The target is an integron-associated effector binding protein domain-containing protein from Bacillota, or possibly one domain of it.

Target sequence: MQTIIIVLDPGELVNPDLDLRYCVPDRIAELTNDSIRDNGYDYIDTEEHKPGPLMGIWLETEDAGENWPAVLNILQMEKFRGNDLSKSAKIYISDHEADDIENCVLVYPQ

Starting nanobody, numbered sequentially along the chain: QVQLQESGGGLVQAGGSLRLSCAASGSISDAIAVGWYRQAPGKQREFVAISLLGYTNYAGSVKGRFTISRDNAKNTVYLQMNSLEPEDTAVYYCNVDLNMRDYWGQGTQVTVSA

Here is the predicted structure of the unmutated complex.
Amino acid sequence: MQTIIIVLDPGELVNPDLDLRYCVPDRIAELTNDSIRDNGYDYIDTEEHKPGPLMGIWLETEDAGENWPAVLNILQMEKFRGNDLSKSAKIYISDHEADDIENCVLVYPQ
Amino acid sequence: QVQLQESGGGLVQAGGSLRLSCAASGSISDAIAVGWYRQAPGKQREFVAISLLGYTNYAGSVKGRFTISRDNAKNTVYLQMNSLEPEDTAVYYCNVDLNMRDYWGQGTQVTVSA
Repeated sequence: MQTIIIVLDPGELVNPDLDLRYCVPDRIAELTNDSIRDNGYDYIDTEEHKPGPLMGIWLETEDAGENWPAVLNILQMEKFRGNDLSKSAKIYISDHEADDIENCVLVYPQ
Repeated sequence: QVQLQESGGGLVQAGGSLRLSCAASGSISDAIAVGWYRQAPGKQREFVAISLLGYTNYAGSVKGRFTISRDNAKNTVYLQMNSLEPEDTAVYYCNVDLNMRDYWGQGTQVTVSA
């Protein structure tokens, strides 16, 4: 299984509701017929980023390089808890199971 | 495994203040996130405030009026609510993310009269 990680900055959100940890991956799985599935969440605490930690949503799929544009499209098409997540989210991918962004490639923005 | 109990709700006139408490049955010092949510009758539960690794964020409608805090020695999370408005009327729930599990309280009613 390969990895897609959506990284959210609560400071950039109009409504930094922690339910995003659940409703975002649930909706992605629904819209992709489980080809992209929820693989949990974690918090990313880097000293470079202030005023606080980031929130990471892990997704699993068979081909992250092929499937990550569908994730971006969903974030662009729908608001989640009143947020347009595409405005500030970052998307990382890996061709293997990755536990952190250090072993992933940033694909969005860019 | 951790139980949360809110208190401090009640009836208050607009412009008044309340302090909600959320007492935990065990240690919450390792909780990554603590938060407050509210639900008015017939509406979905909505975000009010979080403290994530000590960094706080608020819903726009309460920013500047509400303050989240916690006292780890007392295993308690607080919500100080000032300048209350009738639109703040709801059941308020506390939430703790401990060991990547969410724990929720039973809620406490806040009613703000005009």

Every structure and binding effect described here is predicted by computation, and none is measured.

## Candidate 1: Met100

The mutation p.Met100Ser shortens a CDR3 side chain that lies against the target's Tyr41 and Tyr43. Predicted binding is greatly reduced. Ser100 still touches Tyr41 and hydrogen-bonds to it through the backbone, but no longer reaches Tyr43. A small polar side chain probably leaves too much of this aromatic surface uncovered.

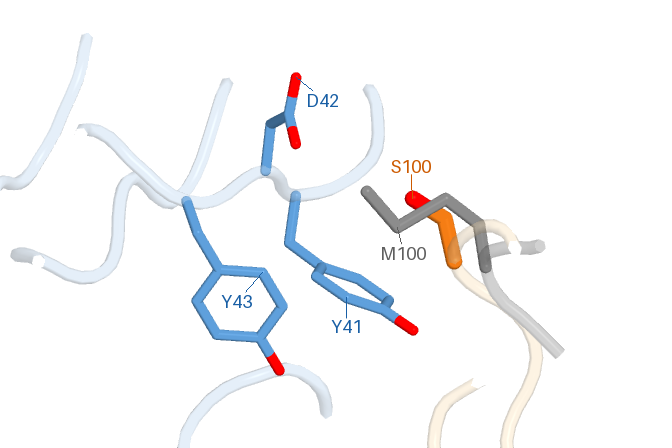
The p.Met100Ser site with target Tyr41, Asp42 and Tyr43, showing the old side chain in gray, the new one in orange and target residues in blue. Only one of the repeated predictions is pictured each time, with dashes for its possible hydrogen bonds; the discussion ignores those that don't recur across predictions.

## Candidate 2: Asp97

In CDR3, Asp97 forms a salt bridge with the target's Arg21, hydrogen-bonds to Tyr41 and Tyr43, and rests against Tyr41. With p.Asp97Ile, predicted affinity decreases sharply. The complex cannot be modelled with confidence, so the new contacts are unknown. Isoleucine has neither charge nor side-chain hydrogen bonding, which probably leaves those polar partners unsatisfied.

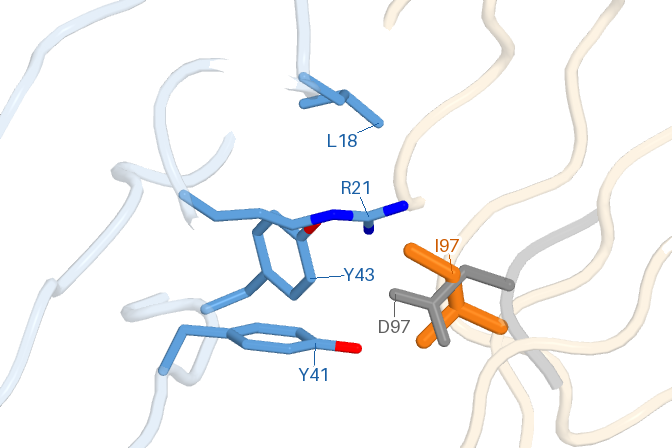
The p.Asp97Ile mutation beside target Leu18, Arg21, Tyr41 and Tyr43.

## Candidate 3: Asp97

The mutation p.Asp97Leu puts a side chain shaped more like aspartate among the target's Arg21, Tyr41 and Tyr43. Predicted binding is again strongly reduced, and no reliable arrangement emerges. Approximating the shape is apparently not enough without the carboxylate.

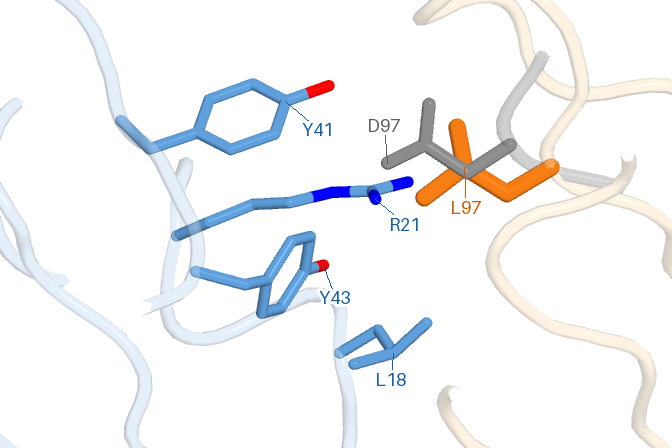
Target Leu18, Arg21, Tyr41 and Tyr43 around p.Asp97Leu.

## Candidate 4: Asp97

With p.Asp97Thr, a hydroxyl replaces the acid that links the target's Arg21 and neighboring tyrosines. Predicted affinity decreases steeply, and the binder's placement is uncertain. Threonine can hydrogen-bond, but it is neutral and cannot reproduce the salt bridge.

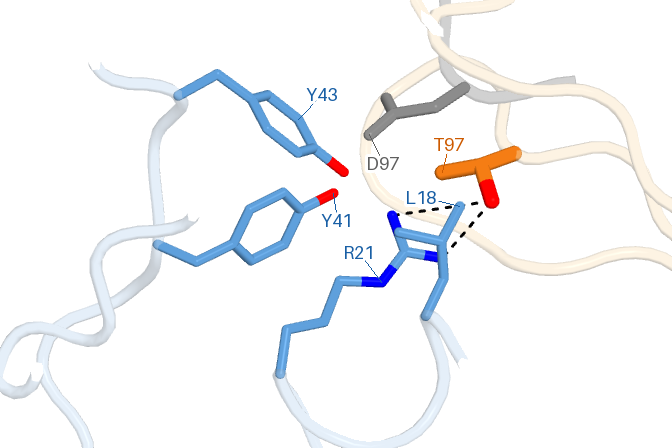
Close-up of p.Asp97Thr with target Leu18, Arg21, Tyr41 and Tyr43.

## Candidate 5: Ala33

Ala33 in CDR1 only grazes the target's Leu18 and Tyr43, and p.Ala33Tyr adds a large ring there. Predicted binding is reduced by a wide margin. Tyr33 does settle against Leu18, so the contacts alone do not explain the loss. The ring may crowd a space that suits a small residue.

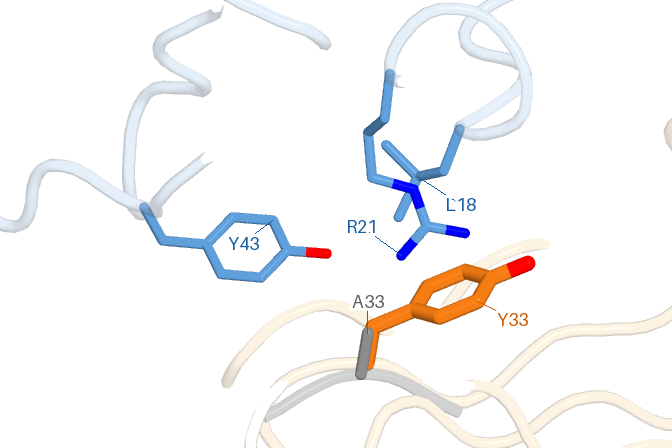
The p.Ala33Tyr mutation near target Leu18, Arg21 and Tyr43.

## Candidate 6: Asp97

The mutation p.Asp97Ser offers a small, unbranched polar residue in place of the acid held by the target's Arg21, Tyr41 and Tyr43. Predicted affinity decreases heavily, with no dependable model of the complex. Since serine needs little room, missing charge is a likelier cause than crowding.

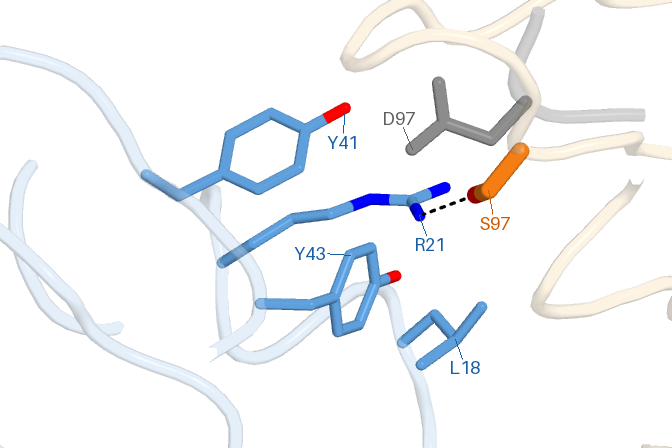
The p.Asp97Ser site with target Leu18, Arg21, Tyr41 and Tyr43.

## Candidate 7: Asp97

In p.Asp97Tyr, an aromatic ring with a hydroxyl takes over from the carboxylate bonded to the target's Arg21, Tyr41 and Tyr43. Predicted binding is greatly reduced, and the geometry is again unresolved. Aliphatic, small polar and aromatic replacements all lack the negative charge, which points to a need for the carboxylate. The starting nanobody remains the running best.

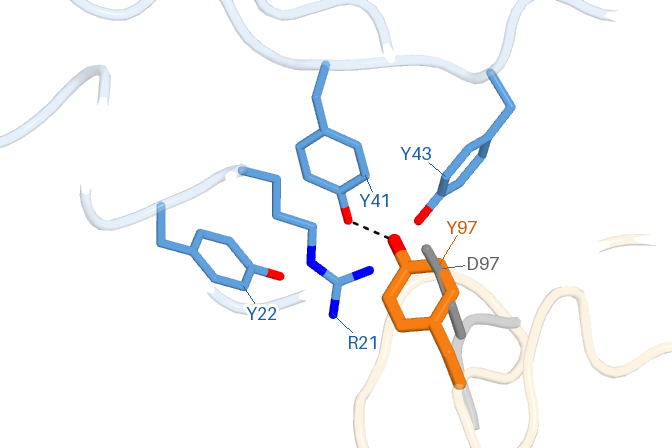
Target Arg21, Tyr22, Tyr41 and Tyr43 around p.Asp97Tyr.

## Candidate 8: Asn57

Asn57 in CDR2 rests on the target's Pro16, and p.Asn57Asp adds a negative charge with almost no change in shape. Predicted binding is improved, and this candidate becomes the running best. Asp57 keeps the Pro16 contact, while the binder's Tyr55 loses touch with target Pro53. No new salt bridge appears and the contacts leave the gain unexplained, though CDR2 may sit a little differently.

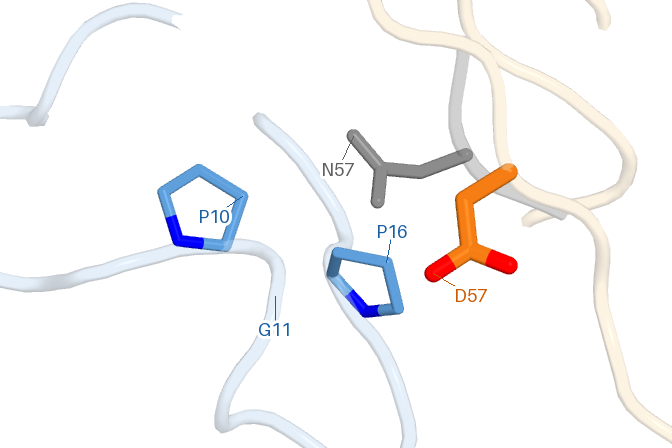
The p.Asn57Asp mutation beside target Pro10, Gly11 and Pro16.

## Candidate 9: Met100

In the running best, Met100 covers the target's Tyr41 and Tyr43 and makes a backbone hydrogen bond to Tyr41. With p.Met100Leu, predicted affinity increases, and the mutation is carried forward alongside p.Asn57Asp. Leu100 retains those interactions and also touches target Asp42. Unlike serine, leucine preserves the hydrophobic cover, and its branched, less flexible side chain may fit this strand better than methionine.

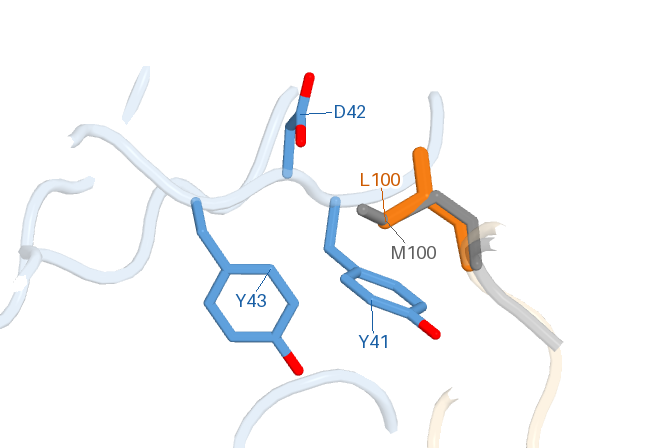
Close-up of p.Met100Leu with target Tyr41, Asp42 and Tyr43.

## Candidate 10: Ile50

The mutation p.Ile50Met lengthens a CDR2 side chain that sits against the target's Leu18. Predicted binding is essentially unchanged, so the running best keeps isoleucine. Met50 reaches Pro10 as well as Leu18, and the binder's Tyr37 gains hydrogen bonds to target Asp17 and the Asp19 backbone. However, binder Arg45 loses its backbone hydrogen bond to target Arg81, and binder Phe47 leaves target Asn15. The gains and losses may roughly cancel.

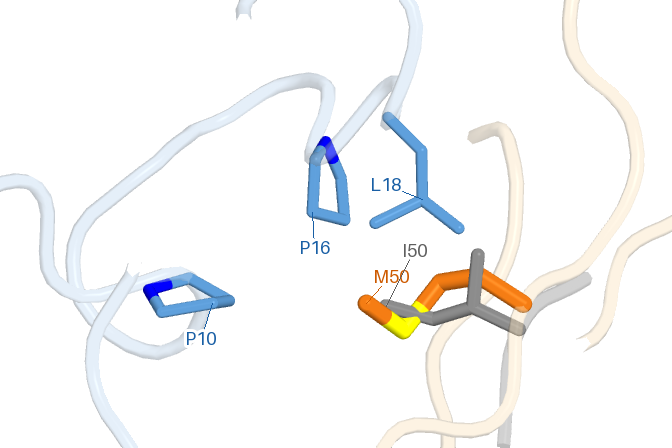
The p.Ile50Met site with target Pro10, Pro16 and Leu18.

## Candidate 11: Arg101

Arg101 in CDR3 has only glancing contact with the target's Tyr41, and p.Arg101Ile trades its charge for a hydrophobic group. Predicted affinity stays about the same, and the mutation is not kept. Ile101 is just as marginal to Tyr41, suggesting that this side chain contributes little to the interface.

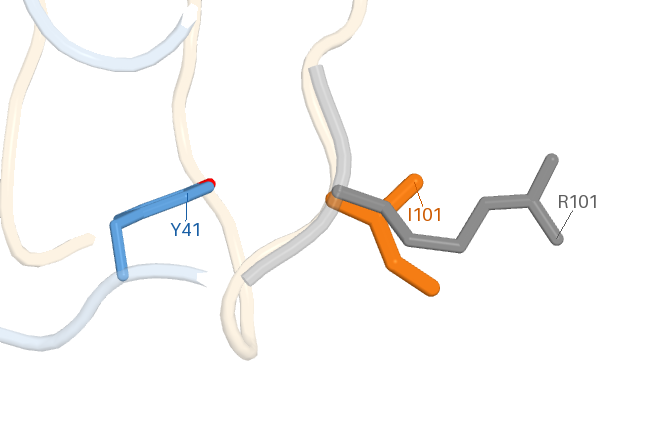
The p.Arg101Ile mutation near target Tyr41.

## Candidate 12: Leu52

With p.Leu52Phe, an aromatic ring replaces the CDR2 leucine that contacts the target's Tyr43 and Pro53. Predicted binding is reduced. Phe52 keeps both partners and also touches Pro10, so lost contact is not the explanation. A broad, flat ring may fit this spot less comfortably than leucine.

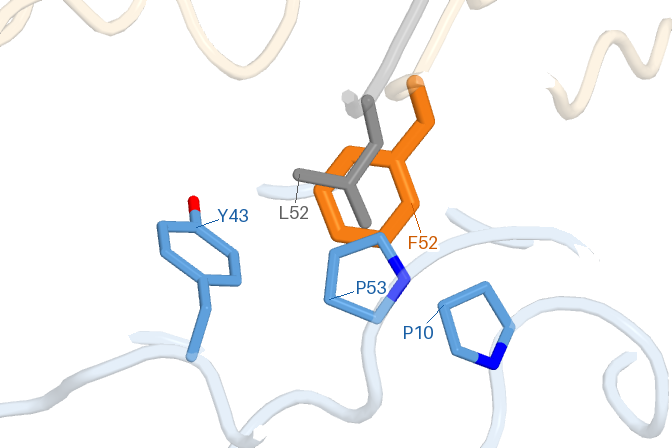
Target Pro10, Tyr43 and Pro53 around p.Leu52Phe.

## Candidate 13: Leu52

The mutation p.Leu52Val places a smaller hydrophobic residue at the same contact with the target's Tyr43 and Pro53. Predicted affinity decreases. Val52 still meets both and picks up Leu18, but its shorter side chain may fill the space less well. With a larger and a smaller replacement both disfavored, leucine's particular shape seems to matter, and it stays.

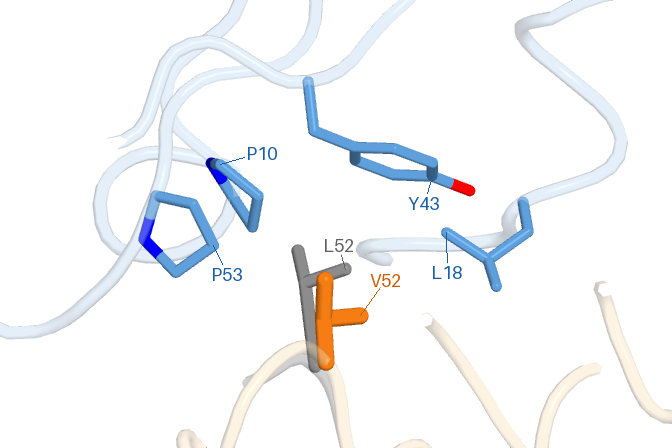
Close-up of p.Leu52Val with target Pro10, Leu18, Tyr43 and Pro53.

## Candidate 14: Tyr55

In the running best, CDR2's Tyr55 lies across the target's Pro10, Gly11 and Pro51. After p.Tyr55Leu, predicted binding is about unchanged, and tyrosine is retained. Leu55 touches the same residues, so this proline-rich surface appears to accept aliphatic cover as readily as aromatic.

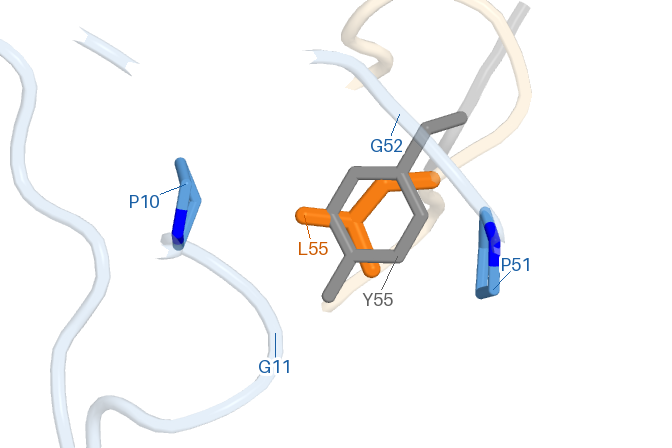
The p.Tyr55Leu mutation beside target Pro10, Gly11, Pro51 and Gly52.

## Candidate 15: Ile50

In p.Ile50Trp, the largest side chain replaces the isoleucine that contacts the target's Leu18. Predicted affinity decreases sharply. Trp50 touches Pro10, Pro16 and Leu18 and hydrogen-bonds to the Pro16 backbone. As with methionine, the binder's Arg45 loses its bond to target Arg81 and its Phe47 leaves target Asn15, but here the two positively charged arginines also end up close together. The rigid ring may force a shift that flexible methionine can largely absorb.

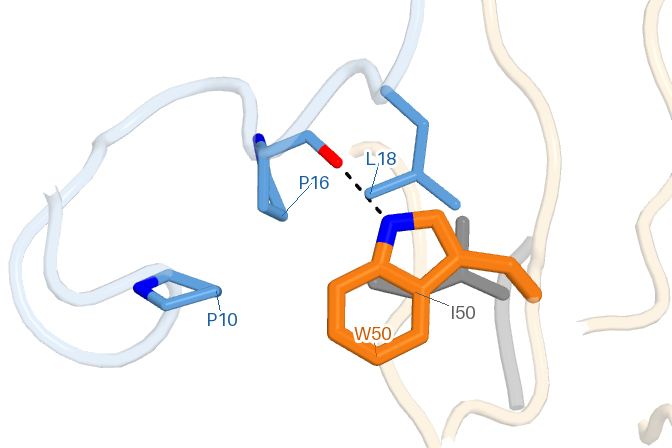
The p.Ile50Trp site with target Pro10, Pro16 and Leu18.

## Candidate 16: Asp102

Asp102 in CDR3 forms a salt bridge with the target's Arg21, and both hydrogen-bonds to and rests against Tyr22. With p.Asp102Ser, predicted binding is strongly reduced. Ser102 still touches Tyr22, but the salt bridge and hydrogen bond are gone, and binder Arg45 lies near the like charge of target Arg81. The likely lesson is that Arg21 needs this acid as well as Asp97.

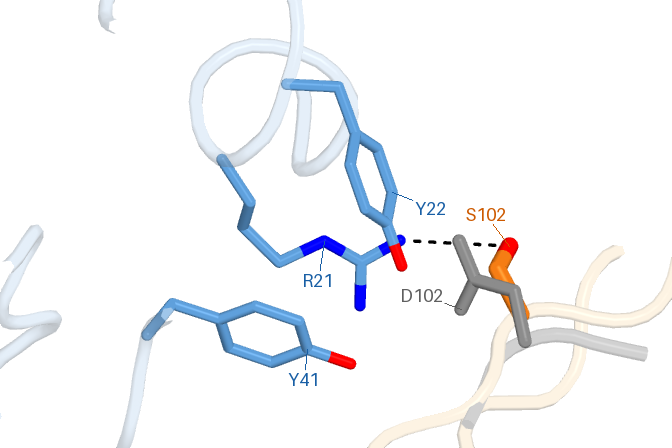
Target Arg21, Tyr22 and Tyr41 around p.Asp102Ser.

## Candidate 17: Leu53

The mutation p.Leu53Gly removes a CDR2 side chain that leans on the target's Pro53. Predicted affinity increases, making this the running best, with Asp57 and Leu100 retained. Gly53 only brushes target Pro51 and Pro53, but the neighboring binder residue, Gly54, gains a backbone-to-backbone hydrogen bond with Pro51. Glycine's small size and conformational freedom probably let the two loops meet more closely.

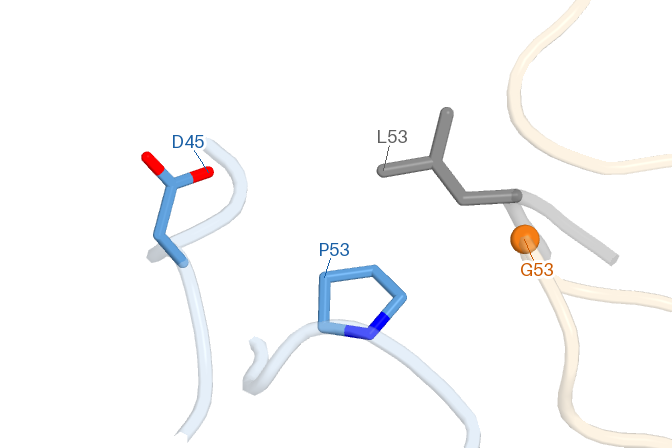
The p.Leu53Gly mutation near target Asp45 and Pro53.

## Candidate 18: Tyr55

Here p.Tyr55Leu is made in the Gly53 background, where Tyr55 hydrogen-bonds to the backbone of target Pro10 and covers Pro10, Gly11 and Pro51. Predicted binding is effectively unchanged, and the running best stands. Leu55 contacts Pro10 and Gly11 and forms a backbone-to-backbone hydrogen bond with Pro51. That may offset the lost bond to Pro10.

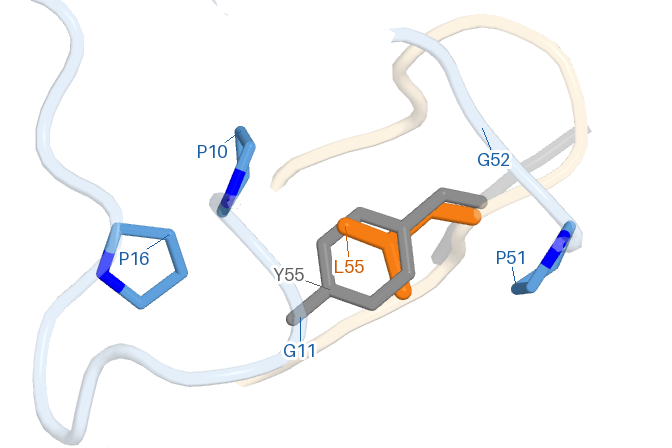
Close-up of p.Tyr55Leu with target Pro10, Gly11, Pro16, Pro51 and Gly52.

## Candidate 19: Tyr55

With p.Tyr55Trp, a larger ring replaces the tyrosine that spans the target's Pro10, Gly11 and Pro51 and bonds to the Pro10 backbone. Predicted affinity shows no clear change, so tyrosine stays. Trp55 extends its contact to Pro16, but the Pro10 hydrogen bond disappears, as does the one between binder Gly54 and target Pro51. Wider coverage seems only to balance those losses.

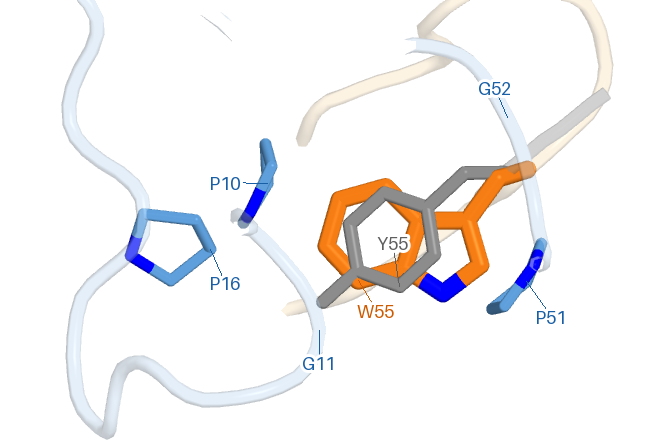
The p.Tyr55Trp site with target Pro10, Gly11, Pro16, Pro51 and Gly52.

## The resulting design

The best design overall is candidate 17, carrying p.Leu53Gly+p.Asn57Asp+p.Met100Leu. Its predicted binding is greatly improved over the starting nanobody, and its interface is modelled with confidence.

Final sequence: QVQLQESGGGLVQAGGSLRLSCAASGSISDAIAVGWYRQAPGKQREFVAISLGGYTDYAGSVKGRFTISRDNAKNTVYLQMNSLEPEDTAVYYCNVDLNLRDYWGQGTQVTVSA

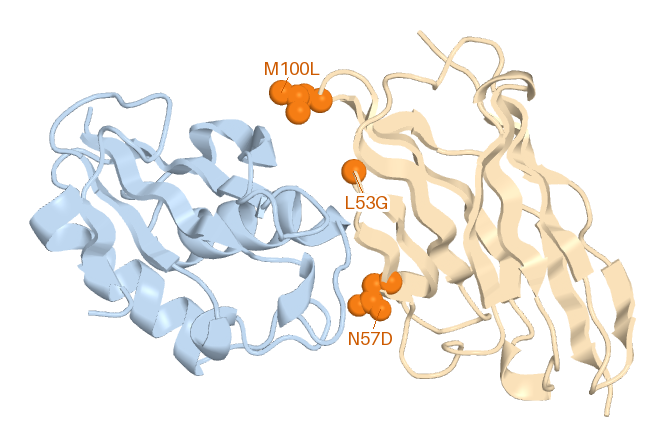
The whole final complex, with the target in pale blue, the binder in pale orange and side chains that differ from the start as orange spheres.

## What the target wants

The predictions favor an acidic CDR3 facing the target's Arg21. Binder Asp97 ties that arginine to Tyr41 and Tyr43, while Asp102 ties it to Tyr22. Every neutral replacement tried at either position carries a large predicted cost. Beside them, position 100 favors a substantial hydrophobic side chain over target Tyr41 and Tyr43, with leucine ahead of methionine and serine far behind.

In CDR2, the predictions favor moderate size. Isoleucine or methionine at position 50 suits target Leu18, and leucine at 52 suits Tyr43 and Pro53. Glycine at 53 appears to let the binder's backbone reach target Pro51. Aspartate is preferred to asparagine at 57, next to target Pro16, for reasons that remain unclear. Position 55 accepts tyrosine, leucine or tryptophan over the target's prolines, and position 101 accepts arginine or isoleucine.

Other binder contacts in the final model are untested by mutation: Ile32 with target Tyr43 and Pro53, and in the framework, Tyr37 with the Leu18 backbone, Phe47 with Asn15 through Asp17, and the Arg45 backbone with Arg81.

The predictions argue against neutralizing Asp97 or Asp102, shrinking the side chain at 52 or 100, and placing large rings at 33, 50 or 52, even where those rings touch more of the target.